Substitutions in a minibinder against a Mycoplasmopsis felis phosphatase

The target was the YcsE-related riboflavin metabolism phosphatase from Mycoplasmopsis felis, or possibly one domain of it.

Target sequence: MSIVDYFIGANGSFVWDNQNKKFLFKNTLNKDEVVKLYDSFSSEIKGFLITDFNKVYKSPQTPLNSWFIKPFEENYKNYDEALLSNTDLYIITINTTNVRDLSNKMETYIKENNFKMEISARWSGGFFITPMNVNKSSTLKNLCSHLNLSMDNLIAFGDSSNDFEMIRDAYYGIAMQRANEKIKSVAKEVAMDCEYDGVFFKLKELKLI

Starting binder, 76 residues: MSEKLEKIILKFLLAAAAKGNPSLLDYVVQYLQKSEEEKKEIIEDYEKVFDKNNGKALLVFSKDNDLFVKILEKED

Structure prediction before any mutation:
Amino acid sequence: MSIVDYFIGANGSFVWDNQNKKFLFKNTLNKDEVVKLYDSFSSEIKGFLITDFNKVYKSPQTPLNSWFIKPFEENYKNYDEALLSNTDLYIITINTTNVRDLSNKMETYIKENNFKMEISARWSGGFFITPMNVNKSSTLKNLCSHLNLSMDNLIAFGDSSNDFEMIRDAYYGIAMQRANEKIKSVAKEVAMDCEYDGVFFKLKELKLI
Amino acid sequence: MSEKLEKIILKFLLAAAAKGNPSLLDYVVQYLQKSEEEKKEIIEDYEKVFDKNNGKALLVFSKDNDLFVKILEKED
């Protein structure tokens, strides 16, 4: 039994139809714009990652021990402008200790050059850049419309800053315990920590395993 | 019918927890520890998400930058 009918990747930049094994739709970053952004800011960035469907290209200075690289090291390639896809660039991840100042500088640069990208989420260690007007919630709305449904037909679980709009907009949004207070404040339900005593026995008793 | 929906949702949440979002196990365990009245209220709220015309809803869980979407059907 498949637990996934659709996969939405890169903060909403694409939707994969897992039943039919094809893209339902894609929103991409322009390669020339990505290259210009990298070249303009490379000396100020601790880590720069650009993601296509199957691979992540990282700048040489990107820390290898960060939580988003270490588990998936075999899928990473060194950044090389010549190797970047022309058709499948979905999200940029910036690793920096100076999130506010760097993201403000990049946002100004993006706007001044009329690039079709935007900063979609920030956290203490960095920020994401996606195609303009792309986030998890907007892409879910498009998927719902495709299925003749709406966000009123959604039960959604989230915990990260890029989940805020989804949890707010779903009929039944559930914030996990690790979510920040902003996300918890818009959720219908907050999952609490629980005791794991006898969890295996209880699941077996109910015939769920 | 509510009991069938409950089992469907719990089985998919357990599978999702095993595949890569272990915090969903916490939710399932908490749910199983609730009173029968509390469980009934939660399932009634879940039933409200199904579209009136086609009996479908979406179950969505997030991991990092990605979303995993499952279609739920209220069919017998």

All structures and binding outcomes here were predicted by computation, and none was measured.

1. The binder with D66L and L67S was predicted to bind about as avidly as the starting design. In the second strand, D66 had touched target F7 and hydrogen-bonded to the backbone of target A10, whereas leucine made only glancing contacts. S67 kept the backbone pairing with target I8 but lost the leucine's contacts with target K136, L140 and M166. Binder S62 also lost two hydrogen bonds. Backbone pairing may have cushioned these losses, and neither substitution was kept.

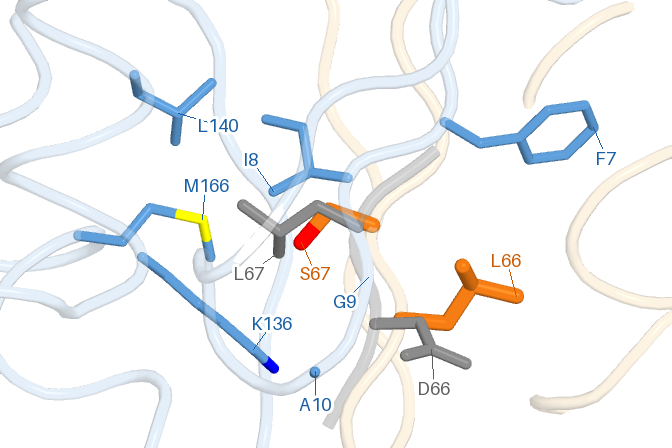
D66L and L67S near target F7, I8, A10, K136, L140 and M166, with old side chains gray, new ones orange and target residues blue. Only one of the repeated predictions is pictured each time, with dashes for its possible hydrogen bonds; some don't hold up in repeat predictions, and the text doesn't count them.

2. For the Q33S candidate, the modelled interface bound about the same, so the starting design stayed. Neither glutamine nor serine at this second-helix position held a lasting contact with the target, which probably explains why shortening the side chain mattered so little.

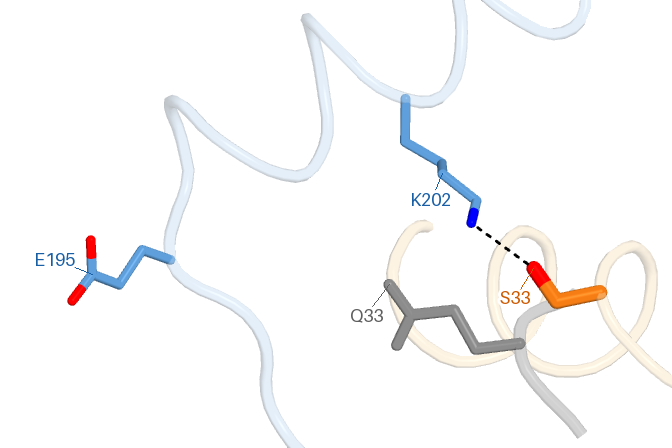
Q33S with target E195 and K202.

3. With L14K and Y46F, the computed bond with the target was about as strong as before, and both were dropped. In the first helix, L14 had rested against target L203 and L208, while lysine only grazed target I209. In the third helix, F46 kept the tyrosine's contacts with target I155 and Y172, suggesting that the ring mattered more than the hydroxyl. A new hydrogen bond from binder D45 to target Y171 may have offset some lost hydrophobic contact.

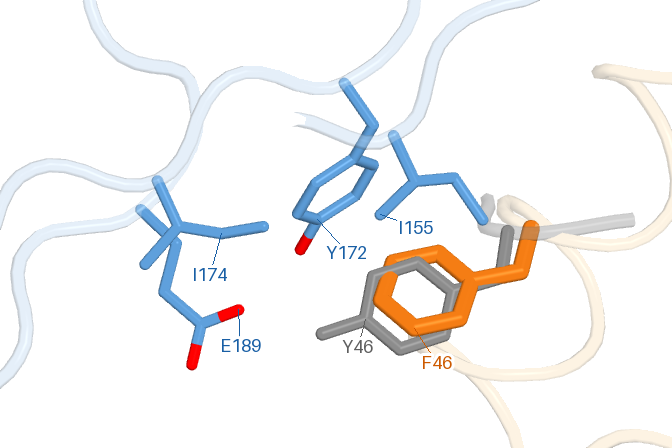
Y46F with target I155, Y172, I174 and E189.

4. The binder with V49A was predicted to bind more avidly and became the best design so far. Like valine, this third-helix alanine touched target N153, I155 and Y171 and made a backbone hydrogen bond to N153. Elsewhere, binder K11 gained contact with target L208. The nearly unchanged contacts did not explain the gain, though a smaller side chain may have let the helix sit more comfortably.

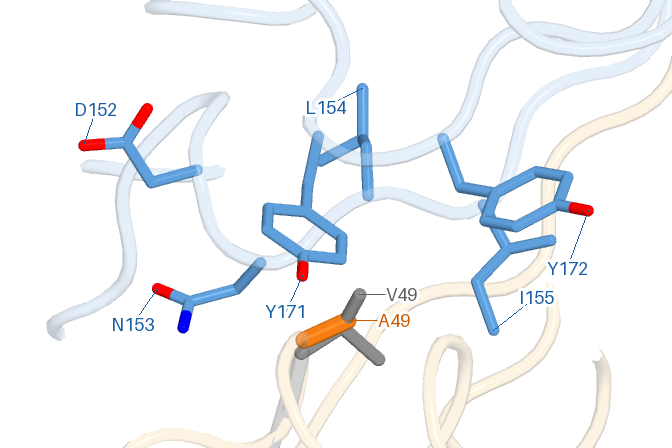
V49A with target N153, I155, Y171 and their neighbors.

5. For Y27F with V69K, the interface was predicted to bind far worse, and the pair was discarded. No reliable bound arrangement emerged, so only the old contacts offered clues. In the second helix, Y27 had lain against target F157, I174 and A191 and hydrogen-bonded to target E189, a bond that needs the hydroxyl phenylalanine lacks. In the second strand, V69 had nestled among target Y6, I8 and L143, a hydrophobic setting likely to disfavor a charge. Either substitution, or both, could have been responsible.

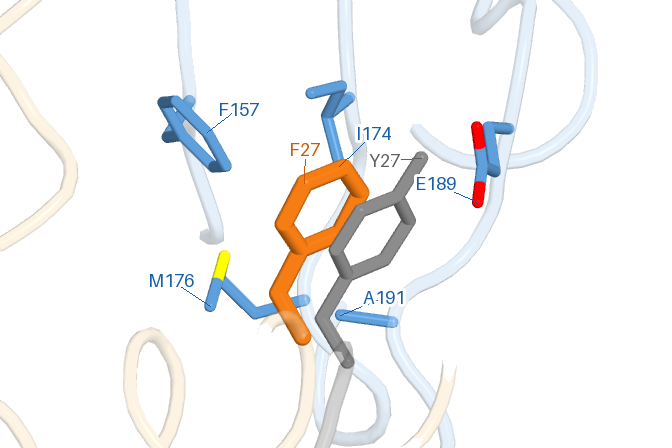
Y27F with target F157, I174, M176, E189 and A191.

6. With L10K and L58I, the modelled bond was weaker than in the best design so far, and neither was retained. Lysine in the first helix lost the contact L10 had made with target L208. In the first strand, I58 preserved the backbone pairing with target N153 and I155 but touched target C144 in place of L147, and binder V60 lost contact with target L140. Isoleucine branches closer to the backbone and may have fitted less well, but its effect could not be separated from the lysine's.

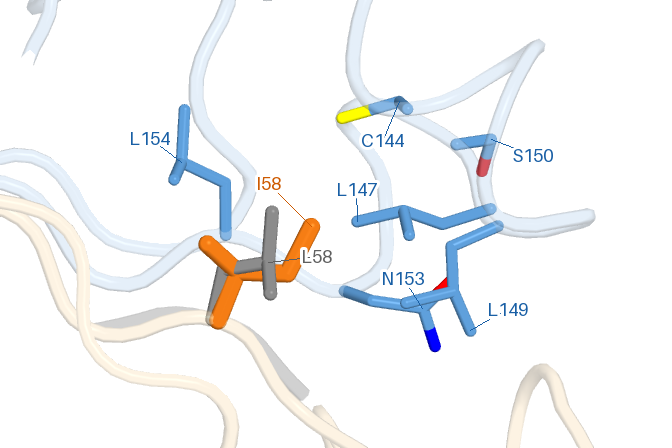
L58I with target C144, L147, L149, N153 and L154.

7. The binder with D64G was expected to bind about as avidly as the best design so far, which stayed in place. This residue, in the loop between the strands, had hydrogen-bonded through its backbone to target K136 and N162. Glycine kept the bond to K136, so the aspartate side chain seemed to contribute little.

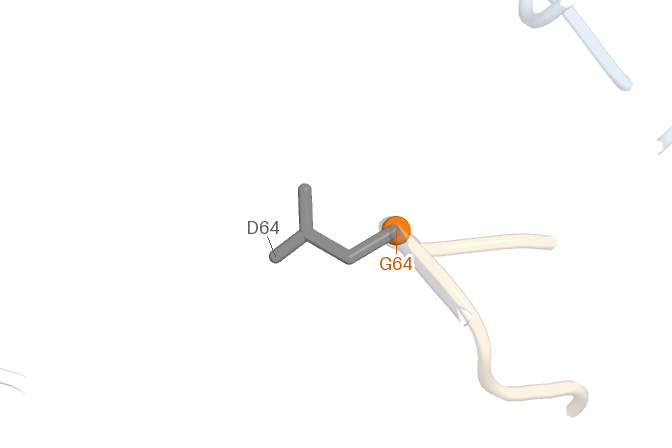
D64G, with no target residue close enough to be drawn.

8. For the F50Y candidate, the predicted interface bound essentially no differently, and the substitution was set aside. In the loop after the third helix, both rings merely brushed target N153, and the added hydroxyl apparently found no partner on the target.

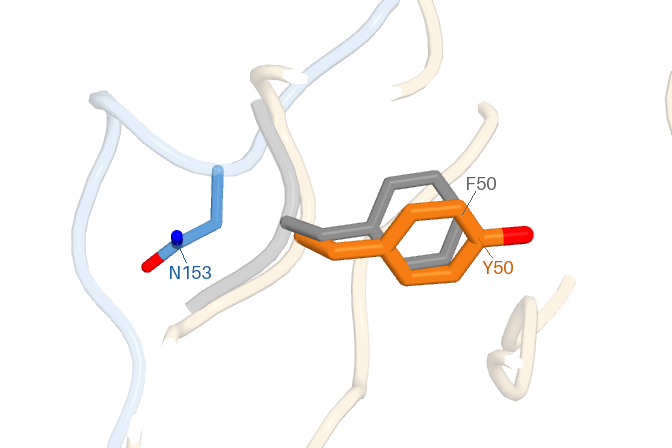
F50Y beside target N153.

9. In the L10M candidate, the computed bond was about as strong as in the best design so far, so leucine stayed. Methionine lost the contact with target L208, as did binder K11, while binder D26 and V29 picked up target C194 and L203, respectively. Since lysine had lost the same contact, that loss alone seemed unlikely to explain candidate 6.

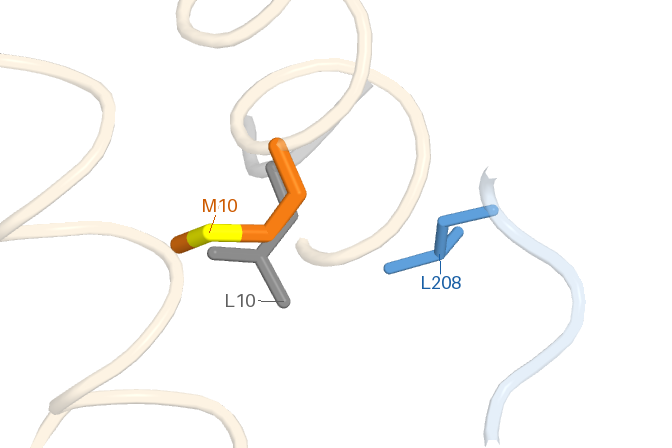
L10M beside target L208.

10. The binder with Q30K was predicted to bind about as avidly as the best design so far and was not adopted. In the second helix, Q30 had touched target A191 and M192 and hydrogen-bonded to the M192 backbone. Lysine gave up that bond but lay along target M192 and C194, so its long side chain may have supplied comparable contact.

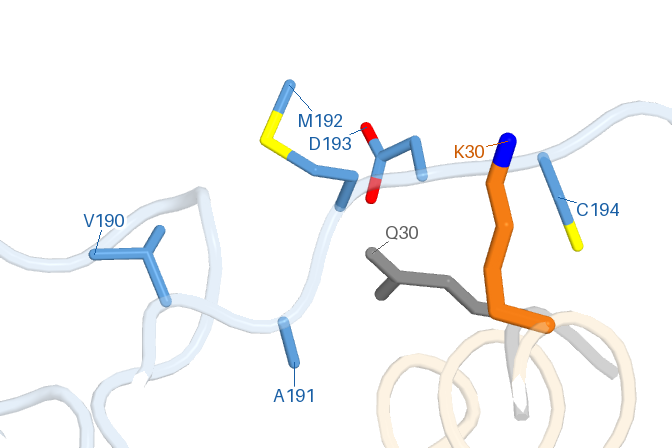
Q30K with target V190, A191, M192, D193 and C194.

11. For Q33S with F68K, the modelled interface bound better, and both joined V49A in the best design so far. Q33 had only skimmed target C194 and E195, and serine made no lasting contact. In the second strand, F68 had touched target V4 and F7, while lysine kept only V4. Binder L24, F61 and K70 gained contacts with target M176, F157 and I3, respectively. Q33S alone had made little difference in the starting design, which pointed toward F68K, although lysine was never tried alone. It may have suited a partly exposed position better than an aromatic ring did.

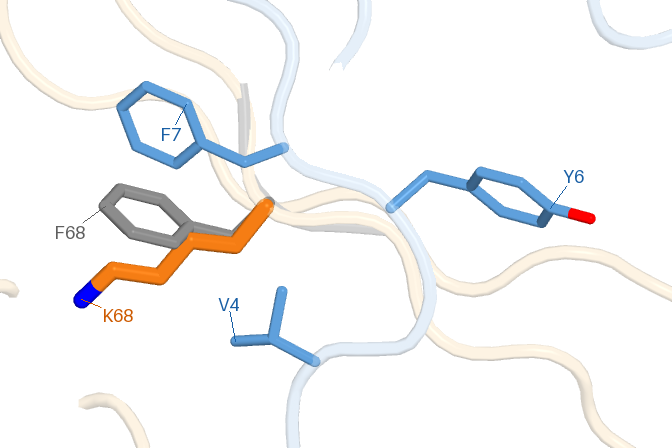
F68K with target V4, Y6 and F7.

12. With D64G and I71T, the predicted bond was weaker than in the best design so far, and both were dropped. G64 retained the backbone hydrogen bonds to target K136 and N162. At the end of the second strand, T71 added a hydrogen bond to target D5 but lost the isoleucine's close fit against D5 and Y6. Given the earlier tolerance of D64G, the likelier cause was trading hydrophobic contact for a polar one.

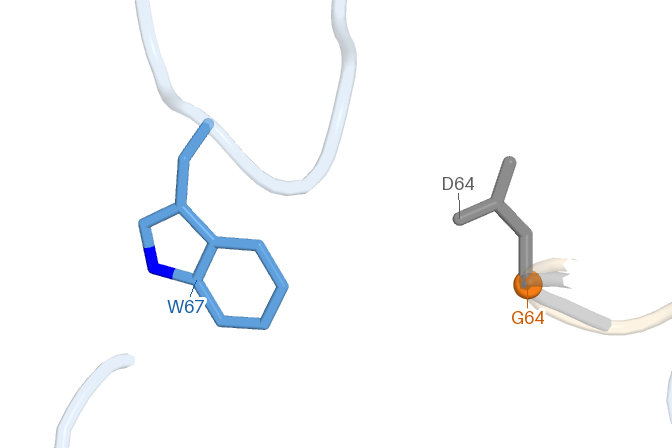
D64G with target W67.

13. The binder with L58F and D64G was expected to bind less avidly than the best design so far, which again stayed. G64 kept only its bond to target K136. F58 maintained the strand pairing but, like isoleucine earlier, touched target C144 instead of L147. Both replacements of L58 appeared in candidates predicted to be weaker, suggesting a preference for leucine's shape, though neither was tested alone.

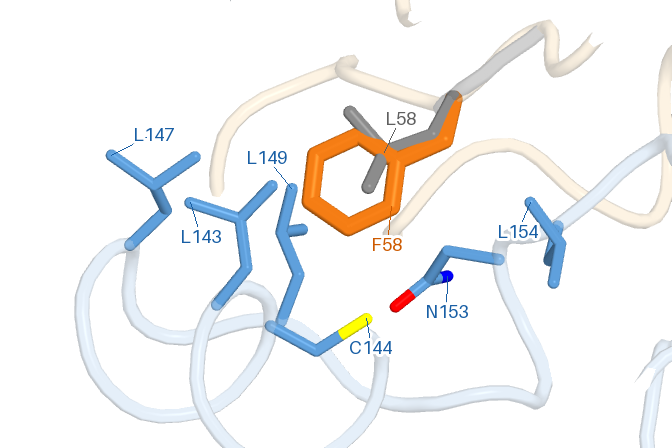
L58F with target L143, C144, L147, L149 and L154.

14. For the K34L candidate, the computed interface bound worse, so lysine was retained. In the loop after the second helix, K34 had only lightly touched target E189, and leucine had no persistent partner. Binder Y27 and L32 lost contacts with target A191 and L206, respectively, and binder D45 lost its hydrogen bond to target Y171. The positive charge may have helped near the glutamate, or the loop may have shifted, but the local contacts explained little.

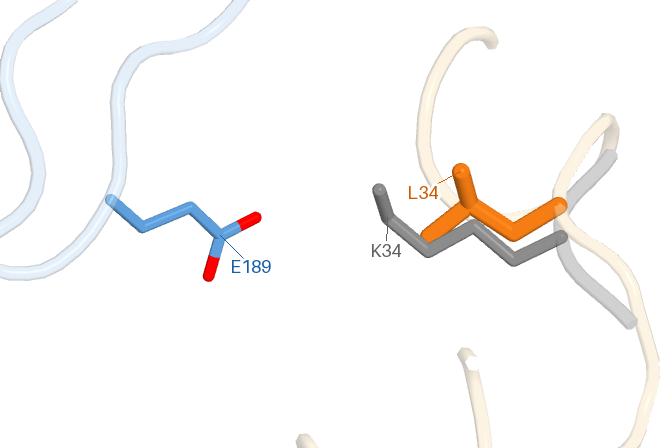
K34L beside target E189.

15. With D26T and A49F, the predicted bond was far weaker than in the best design so far, and neither was kept. In the second helix, T26 removed a negative charge near target D193, hydrogen-bonded to target Q177 and touched target C194, all seemingly favorable. F49 reached target D152 as well as the alanine's partners, but lost the backbone hydrogen bond to target N153, and binder K48 lost contact with target Y171. Because alanine had outperformed valine, crowding by the ring was a plausible cause, though D26T could not be ruled out.

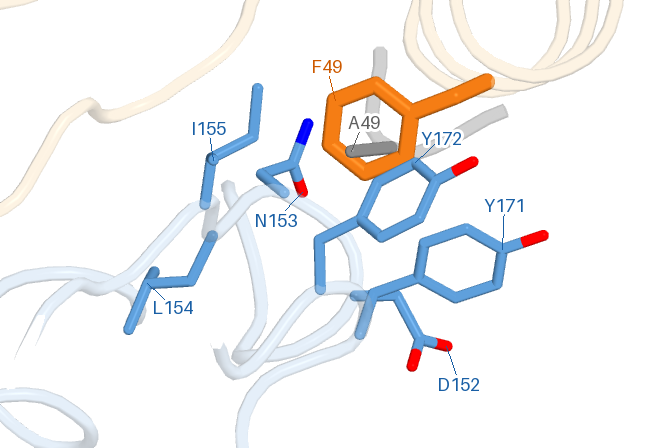
A49F with target D152, N153, I155, Y171 and Y172.

The best design overall was candidate 11, carrying Q33S, V49A and F68K. It was predicted to bind far better than the start, with a confidently modelled interface.

Final binder: MSEKLEKIILKFLLAAAAKGNPSLLDYVVQYLSKSEEEKKEIIEDYEKAFDKNNGKALLVFSKDNDLKVKILEKED

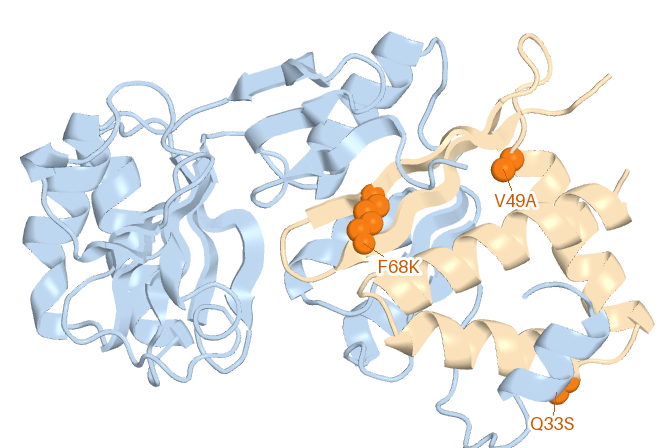
The final complex, with the target pale blue, the binder pale orange and side chains that differ from the start as orange spheres.

The predictions favored a binder that paired two strands with the target: binder L58, V60 and S62 along target N153 to F157, and binder L67, V69 and I71 along target D5 to I8. On those strands they favored leucine at 58 and hydrophobic side chains at 69 and 71, while lysine suited 68. Elsewhere on the binder they favored a small alanine at 49, lysine at 34, an aromatic ring at 46 against target I155 and Y172, and a tyrosine at 27 that could reach both target F157 and E189. Binder positions 14, 30, 33, 50, 64, 66 and 67 tolerated the replacements tried. Leucine at 34 was disfavored on its own. On the less certain evidence of paired substitutions, the other things to avoid were bulk at 49, a different shape at 58, a charge at 69, a small polar residue at 71 and loss of the hydroxyl at 27.